Researcher: The target is a pentapeptide repeat-containing protein from Ilumatobacter, possibly just one domain of it: MGTDTNVERAAGGDEQDPSTAEPDVRNLSKADLYELDLSGADLSGANLSVARLDGCDLSGALLTQADLSGAILAGANLTGADLSGANLNWADLARANLTDANLSDANMEMTITIGTRFNNTTMPDGSTR

The starting design is a minibinder of 63 residues: MLLIIKPKDLKEQLKIWEERLKNGERPYGLEEKEIKFVIKTLKEAIDYYSPDDPEEVVIYLPN

Predicted complex (target, then binder):
């Protein structure tokens, strides 16, 4: 199962404000997470803007209220993921699998969904597709 | 706002949206970058889907 350990390792290469005592593992903007196993990870509220998440296993991940704007999620496994309230503005979900995922209240404006699999998916308006 | 387009209509829709961009039109209140997004998405859809594909193409646009 994917764990917060993968997230922490991927976050370690970017911007640490030297004025803080603690690394900010929730700031993953522009992080390269290509093809990582992040299944079941708790990424709720994380800043994943412009992150490379293509091919990731995010099945069952908690991404509630996450900032995924501009993120590349092409081909990602998002089955059963909770994306409620997430910001997917300008994100690339081409060929991603959203079976059983929850997108209620998500912002999907300008999101690429060519070949995206929607099956038993809660859509931003609360309807099921 | 959703634009829902059958694969058999993608090439016709691309021509329509390219003409809208050329003429400076702002359909549905869309900004130029959003019109360019529609055009880019239609081109990608044409490359991905065959005209006989039953699955509709959905393009997600602002209100």
């Amino acid at each position: 199962m994917g764990t917060d350990t993968n997230v922490e390792r991927a976050a370690g290469g970017d911007e640490q404000d030297p004025s803080t005592a603690e690394p900010d593992v929730r700031n993953l903007s522009k992080a390269d997470l290509y093809e990582l196993d992040l299944s079941g990870a708790d990424l709720s509220g994380a800043n994943l803007s412009v992150a490379r998440l293509d091919g990731c296993d995010l099945s069952g991940a908690l991404l509630t209220q996450a900032d995924l704007s501009g993120a590349i999620l092409a081909g990602a496994n998002l089955t059963g993921a909770d994306l409620s309230g997430a910001n997917l503005n300008w994100a690339d979900l081409a060929r991603a699998n959203l079976t059983d995922a929850n997108l209620s209240d998500a912002n999907m404006e300008m999101t690429i969904t060519i070949g995206t699999r929607f099956n038993n998916t809660t859509m931003p308006d609360g309807s099921t597709r | 706002m959703l634009l829902i387009i059958k694969p058999k209509d993608l090439k016709e829709q691309l021509k329509i949206w390219e003409e809208r961009l050329k003429n400076g039109e702002r359909p549905y209140g869309l900004e130029e970058k959003e019109i360019k997004f529609v055009i880019k998405t239609l081109k990608e859809a044409i490359d991905y889907y065959s005209p006989d594909d039953p699955e509709e193409v959905v393009i997600y646009l602002p209100n």

What does the site look like?

Modeller: It is mostly loops, taking in the target's W90, A91, D92, R95 and the stretch from M108 to G115, along with M123 on a strand. The binder faces it with its second helix and second strand. Every structure and outcome here is a computed prediction, and none is a laboratory measurement.

Researcher: What happens with Y to N at position 48, in the binder's second helix?

Modeller: The modelled interface deteriorates sharply. The tyrosine lies against the target's R95, I114 and G115, whereas with asparagine the binder cannot be placed reliably. A small polar amide probably cannot cover the surface that the ring does. The starting design remains the running best.

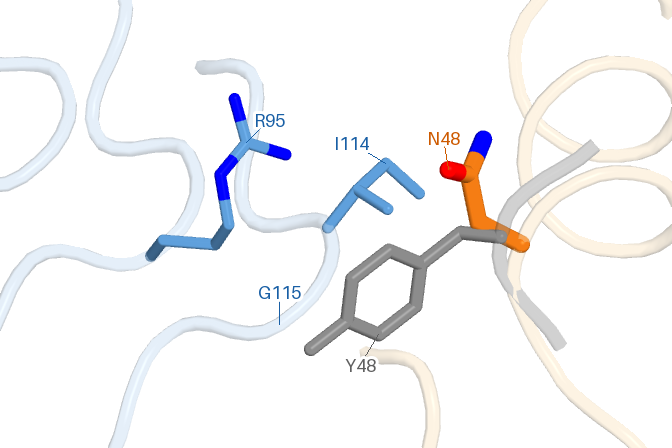
Y to N at position 48 beside the target's R95, I114 and G115, with the old side chain gray, the new one orange and target residues blue. Dashes in these pictures mark polar contacts in a single prediction; the text goes by what most predictions agree on, which may be fewer bonds.

Researcher: And K to H at position 40, in the same helix?

Modeller: Predicted affinity rises, and this design becomes the running best. Lysine and histidine both only graze the target's I112, so the contacts do not explain the gain.

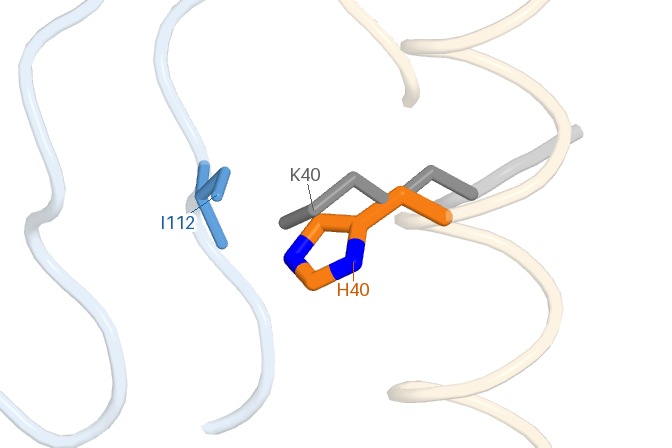
K to H at position 40, with the target's I112.

Researcher: How about K to E at position 6, in a loop, together with F to R at position 37, in the helix?

Modeller: This design is more likely to bind, by the model, and both changes carry forward. Position 6 makes no lasting contact either way. Phenylalanine at 37 rests against the target's W90, M110 and I112. Arginine keeps those contacts and adds hydrogen bonds to the backbone of W90, A91 and M110. The binder's E34 also gains contact with W90, and its E44 and A45 with I114. Arginine's long stem and hydrogen-donating tip seem suited to greasy side chains beside exposed backbone, though this design cannot separate the two changes.

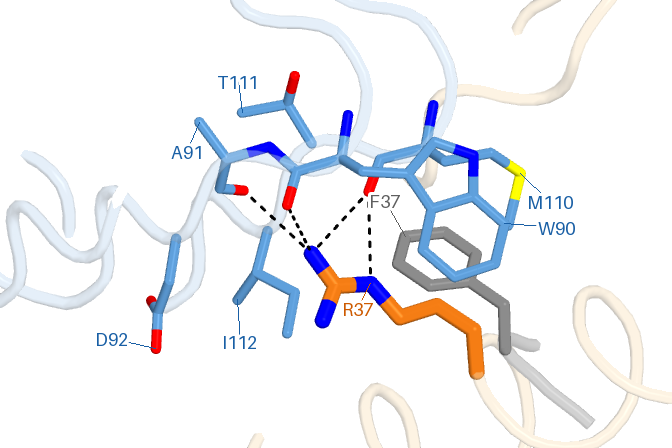
F to R at position 37, with the target's W90, A91, D92, M110, T111 and I112.

Researcher: What does L to F at position 61 do, on the second strand?

Modeller: It is predicted to be very harmful, so the leucine stays. Leucine only brushes the target's E109 and M110 here, yet phenylalanine leaves the model without a dependable arrangement of the complex. The rigid ring may not fit, but such light contacts do not settle the cause.

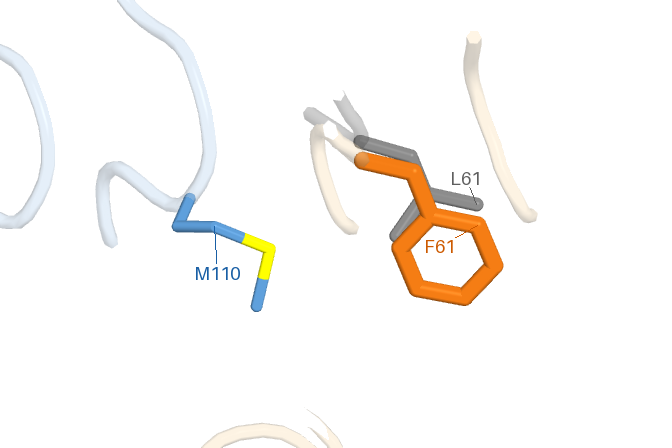
L to F at position 61, with the target's M110.

Researcher: What about E to K at position 31, in a loop, with K to R at position 33 and E to L at position 44, both in the helix?

Modeller: The modelled interface improves, and all three enter the running best. Position 31 stays clear of the target, and either residue at 33 leans on the target's W90. Glutamate at 44 touches I114 and forms a salt bridge with R95, but also sits near the like-charged D92. Leucine gives up the salt bridge, removes that repulsion and contacts both I112 and I114. A hydrophobic side chain plausibly suits those isoleucines, although the gain belongs to the changes as a group.

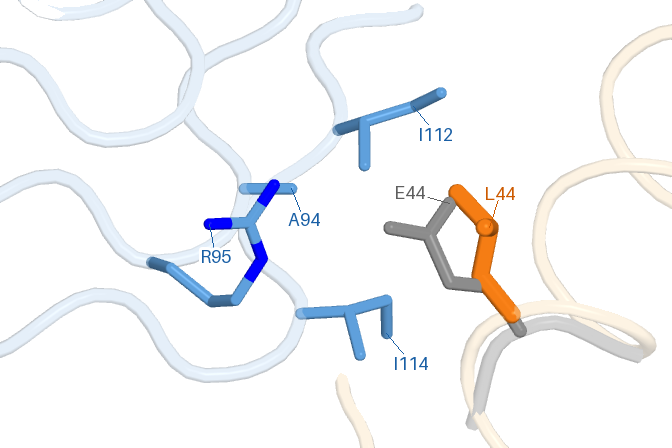
E to L at position 44, with the target's A94, R95, I112 and I114.

Researcher: Suppose we take Y to H at position 48, with V to T at position 57 on the strand?

Modeller: Predicted affinity falls, and neither is kept. Histidine still meets the target's I114 and G115 but loses R95, and the binder's A45 loses I114. Valine and threonine at 57 both just skim I114. The smaller, more polar ring is a reasonable suspect, but the threonine may contribute.

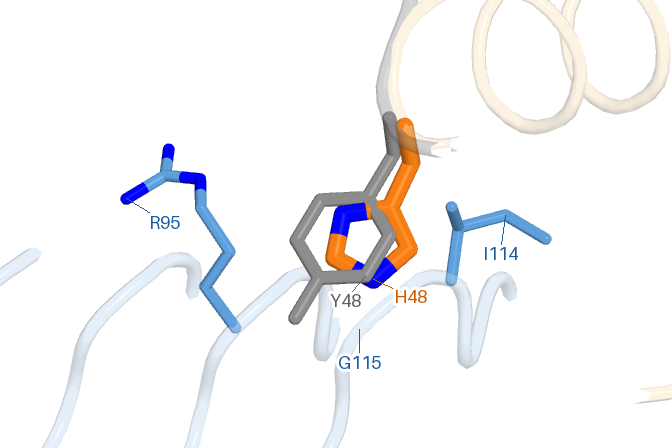
Y to H at position 48, with the target's R95, I114 and G115.

Researcher: How does T to N at position 41, in the helix, fare?

Modeller: The design is less likely to bind, by the model, so threonine stays. It sits snugly against the target's I114, while asparagine only grazes I112, T113 and I114. A new backbone hydrogen bond from the binder's N63 to the target's E109 does not make up for it. Threonine's methyl group probably suits the isoleucine better than an amide does.

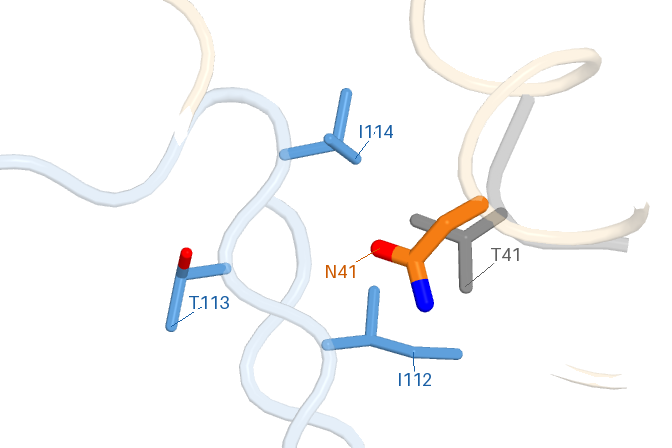
T to N at position 41, with the target's I112, T113 and I114.

Researcher: And V to I at position 58, on the strand?

Modeller: That is predicted to be harmless but no help, and the running best keeps valine. Both residues lightly touch the target's T113, and isoleucine also brushes R129. The extra carbon seems to find little to bury.

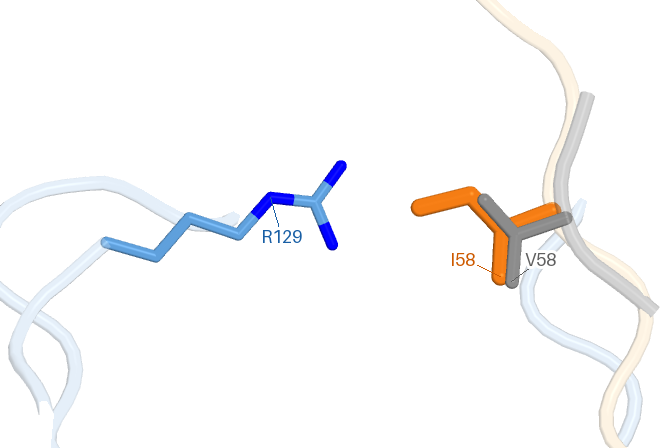
V to I at position 58, with the target's R129.

Researcher: What comes of L to I at position 44 with Y to M at position 60, on the strand?

Modeller: Predicted affinity falls steeply, and both are dropped. Isoleucine at 44 retains the target's I112 and I114, and the binder's T41 gains I112. Tyrosine at 60 lies along M108, E109 and T113 and makes a backbone-to-backbone hydrogen bond with M110, while methionine keeps only M108. The flat ring may hold the strand in position for that bond, though the change at 44 could share the blame.

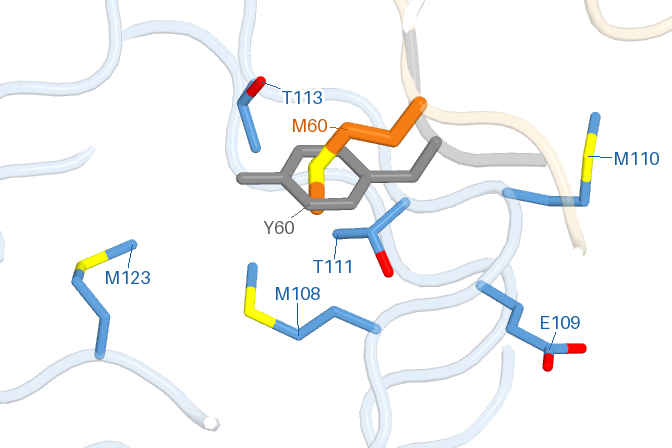
Y to M at position 60, with the target's M108, E109, M110, T111, T113 and M123.

Researcher: What about R to Q at position 33 with A to V at position 45, both in the helix?

Modeller: The modelled interface deteriorates badly, and the running best stands. Beforehand, R33 rests on the target's W90 and A45 on I114. Afterwards there is no trustworthy placement from which to read contacts. Branched valine might crowd a spot where alanine fits closely, and it is less comfortable in helices, but neither change is isolated.

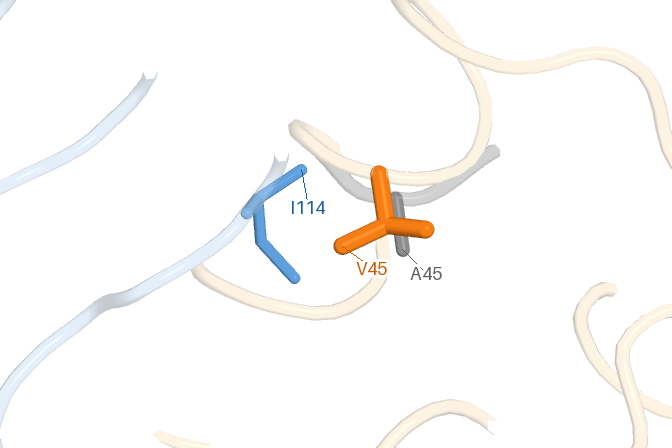
A to V at position 45, with the variant laid onto the earlier design's pose beside the target's I114.

Researcher: What if position 37 alone goes back, R to F?

Modeller: The reversal is predicted to be harmful, so arginine remains. Phenylalanine still contacts the target's W90, M110 and I112, but the hydrogen bonds to the backbone of W90, A91 and M110 disappear. The binder's E34 also loses W90, and its A45 loses I114. This isolates arginine's benefit and suggests that its polar tip helps seat the helix.

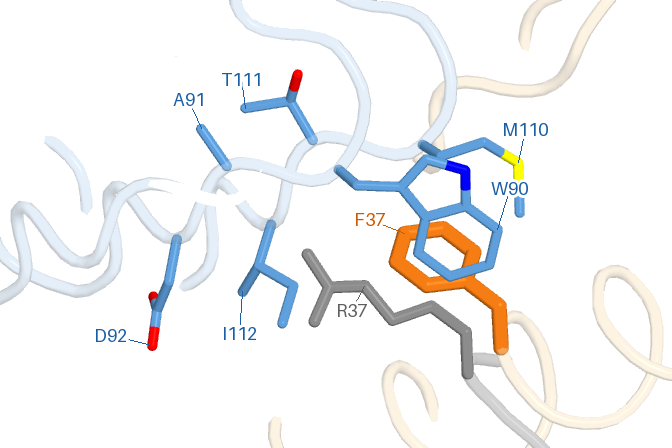
R to F at position 37, with the target's W90, A91, D92, M110, T111 and I112.

Researcher: How does the design do with Y to L at position 48, plus Y to L at position 49 and N to F at position 63, both in loops?

Modeller: By the model it is far less likely to bind, and none is kept. Leucine at 48 holds the target's R95 and I114 but loses G115. Position 49 loses its faint touch on I114 and G115, while 63 only skims E109 either way. The binder's L44 also loses I112, and its L61 loses M110. The loosening is widespread and cannot be pinned on one change, though it fits a preference for tyrosine's broad ring at 48.

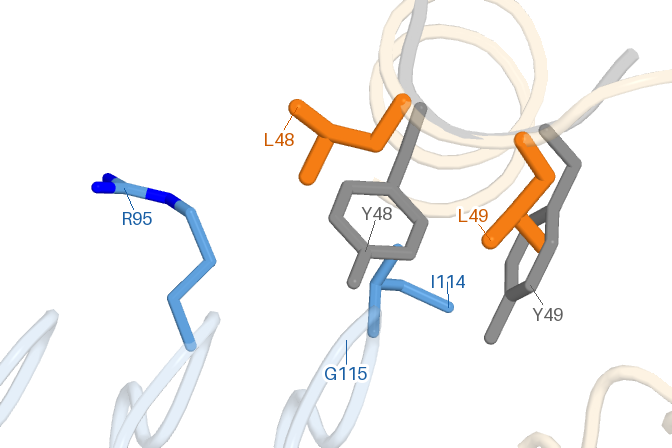
Y to L at positions 48 and 49, with the target's R95, I114 and G115.

Researcher: And L to D at position 61?

Modeller: Predicted affinity falls a long way, so leucine stays. In the running best it nestles against the target's M110, which aspartate hardly reaches. The binder's neighbouring Y60 also loses M108, T113 and its backbone hydrogen bond with M110. A short, charged side chain is a poor partner for methionine and seems to unsettle the strand. Since phenylalanine also fares badly, shape probably matters here as well as hydrophobicity.

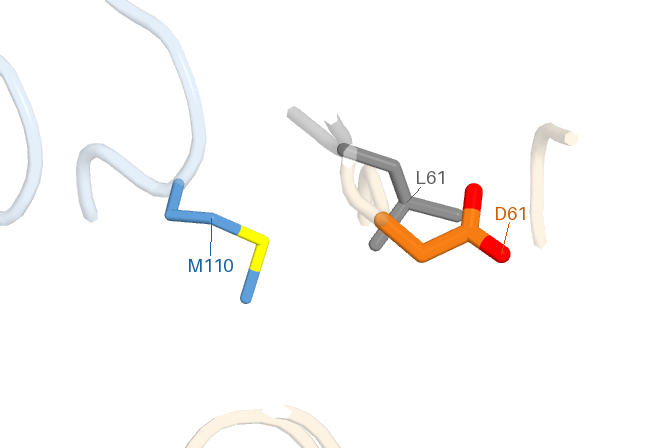
L to D at position 61, with the target's M110.

Researcher: What does Y to F at position 60 give?

Modeller: The modelled interface deteriorates, and tyrosine is retained. Phenylalanine preserves the contacts with the target's M108, E109 and T113 and the backbone bond with M110, and the binder's V58 even gains a backbone hydrogen bond to T113. The hydroxyl appears to matter, but the contacts do not show why.

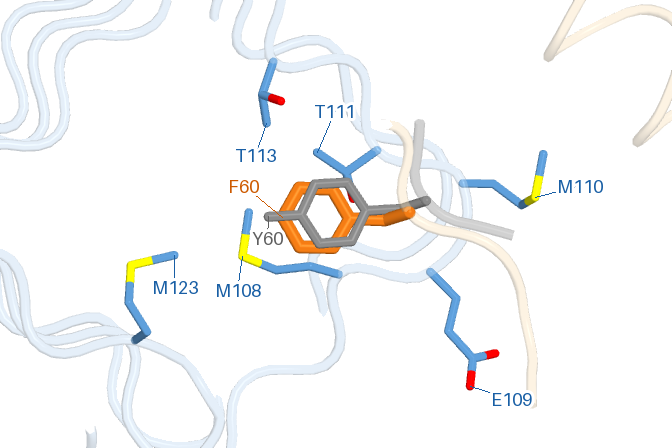
Y to F at position 60, with the target's M108, E109, M110, T111, T113 and M123.

Researcher: How about L to Y at position 44?

Modeller: Predicted affinity is about level, and the running best keeps leucine. Tyrosine holds the target's I114, trades I112 for A94 and hydrogen-bonds to R95. The new interactions seem to offset the lost one.

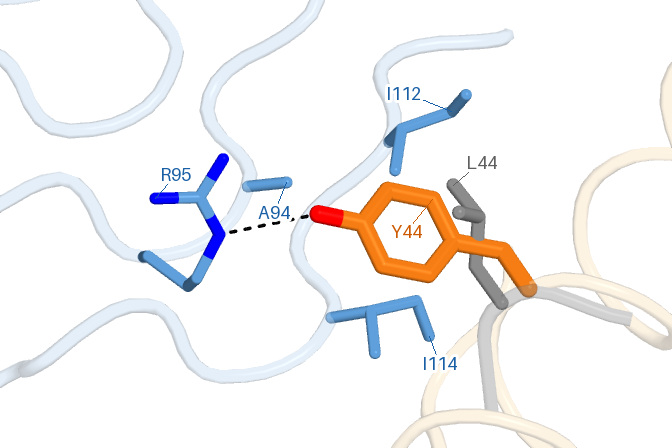
L to Y at position 44, with the target's A94, R95, I112 and I114.

Researcher: And R to S at position 33?

Modeller: The change is predicted to be neutral, and arginine stays. Serine scarcely reaches the target's W90, so arginine's contact with that ring apparently adds little. This casts more suspicion on valine at 45 in the earlier pair, although serine cannot fully speak for glutamine.

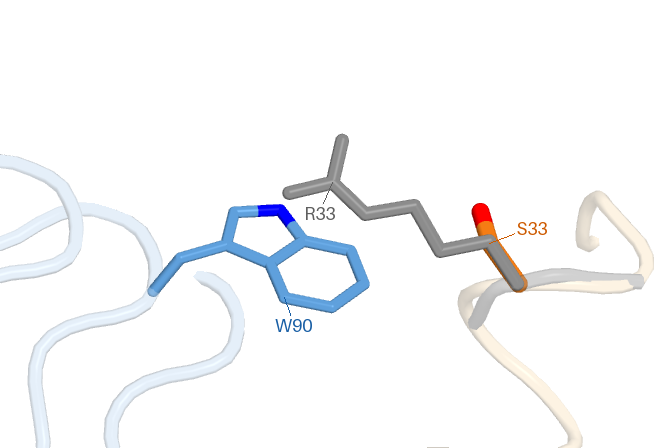
R to S at position 33, with the target's W90.

Researcher: What happens with L to V at position 44?

Modeller: The design is much less likely to bind, by the model, and is set aside. Valine keeps the target's I114 but loses I112. Tyrosine loses I112 too, but finds other partners, whereas valine seems too short to do so. Its branching near the backbone may also weaken the helix.

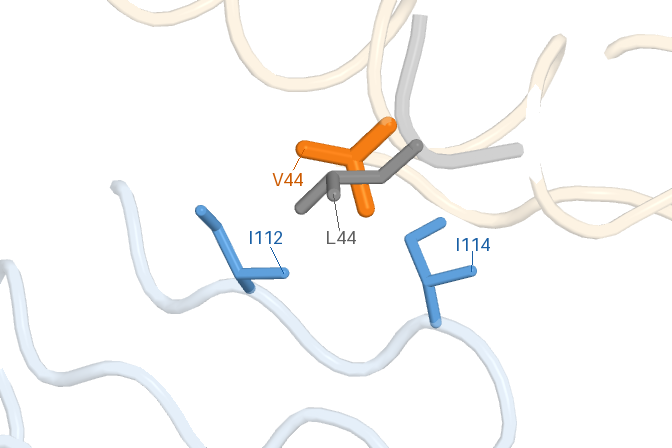
L to V at position 44, with the target's I112 and I114.

Researcher: Which design is best overall?

Modeller: It is the one that carries E6, K31, R33, R37, H40 and L44. Its modelled interface is confident, and it is predicted to be far more likely to bind than the start. Its sequence is: MLLIIEPKDLKEQLKIWEERLKNGERPYGLKEREIKRVIHTLKLAIDYYSPDDPEEVVIYLPN

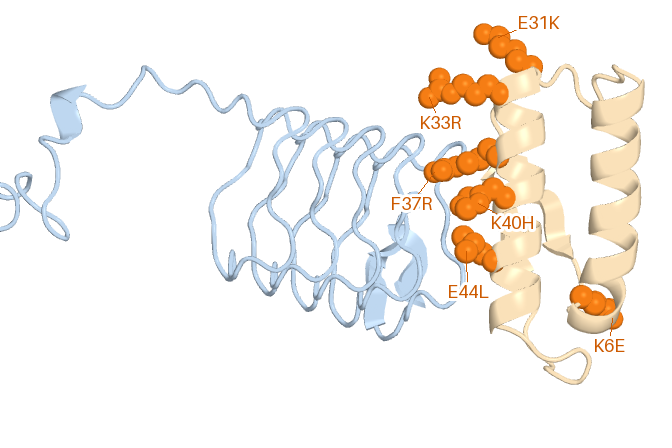
The whole final complex, with the target pale blue, the binder pale orange and side chains that differ from the start as orange spheres.

Researcher: So what does this target want from a binder?

Modeller: The predictions favor a helix that covers the target's W90, M110, I112 and I114, and a strand that lies along M108 to T113. On the helix, they favor arginine at 37 for both nonpolar contact and hydrogen bonds to the target's backbone, threonine at 41 against I114, and a side chain with reach at 44, either leucine or tyrosine. Tyrosine is preferred at 48, across R95, I114 and G115, and, less certainly, small alanine at 45. Histidine at 40 helps for reasons unclear. On the strand, they favor tyrosine at 60, hydroxyl included, and leucine at 61 against M110. Positions 33 and 58 allow some latitude. The model argues against asparagine at 41 or 48, valine at 44, phenylalanine at 37, 60 or 61, and aspartate at 61.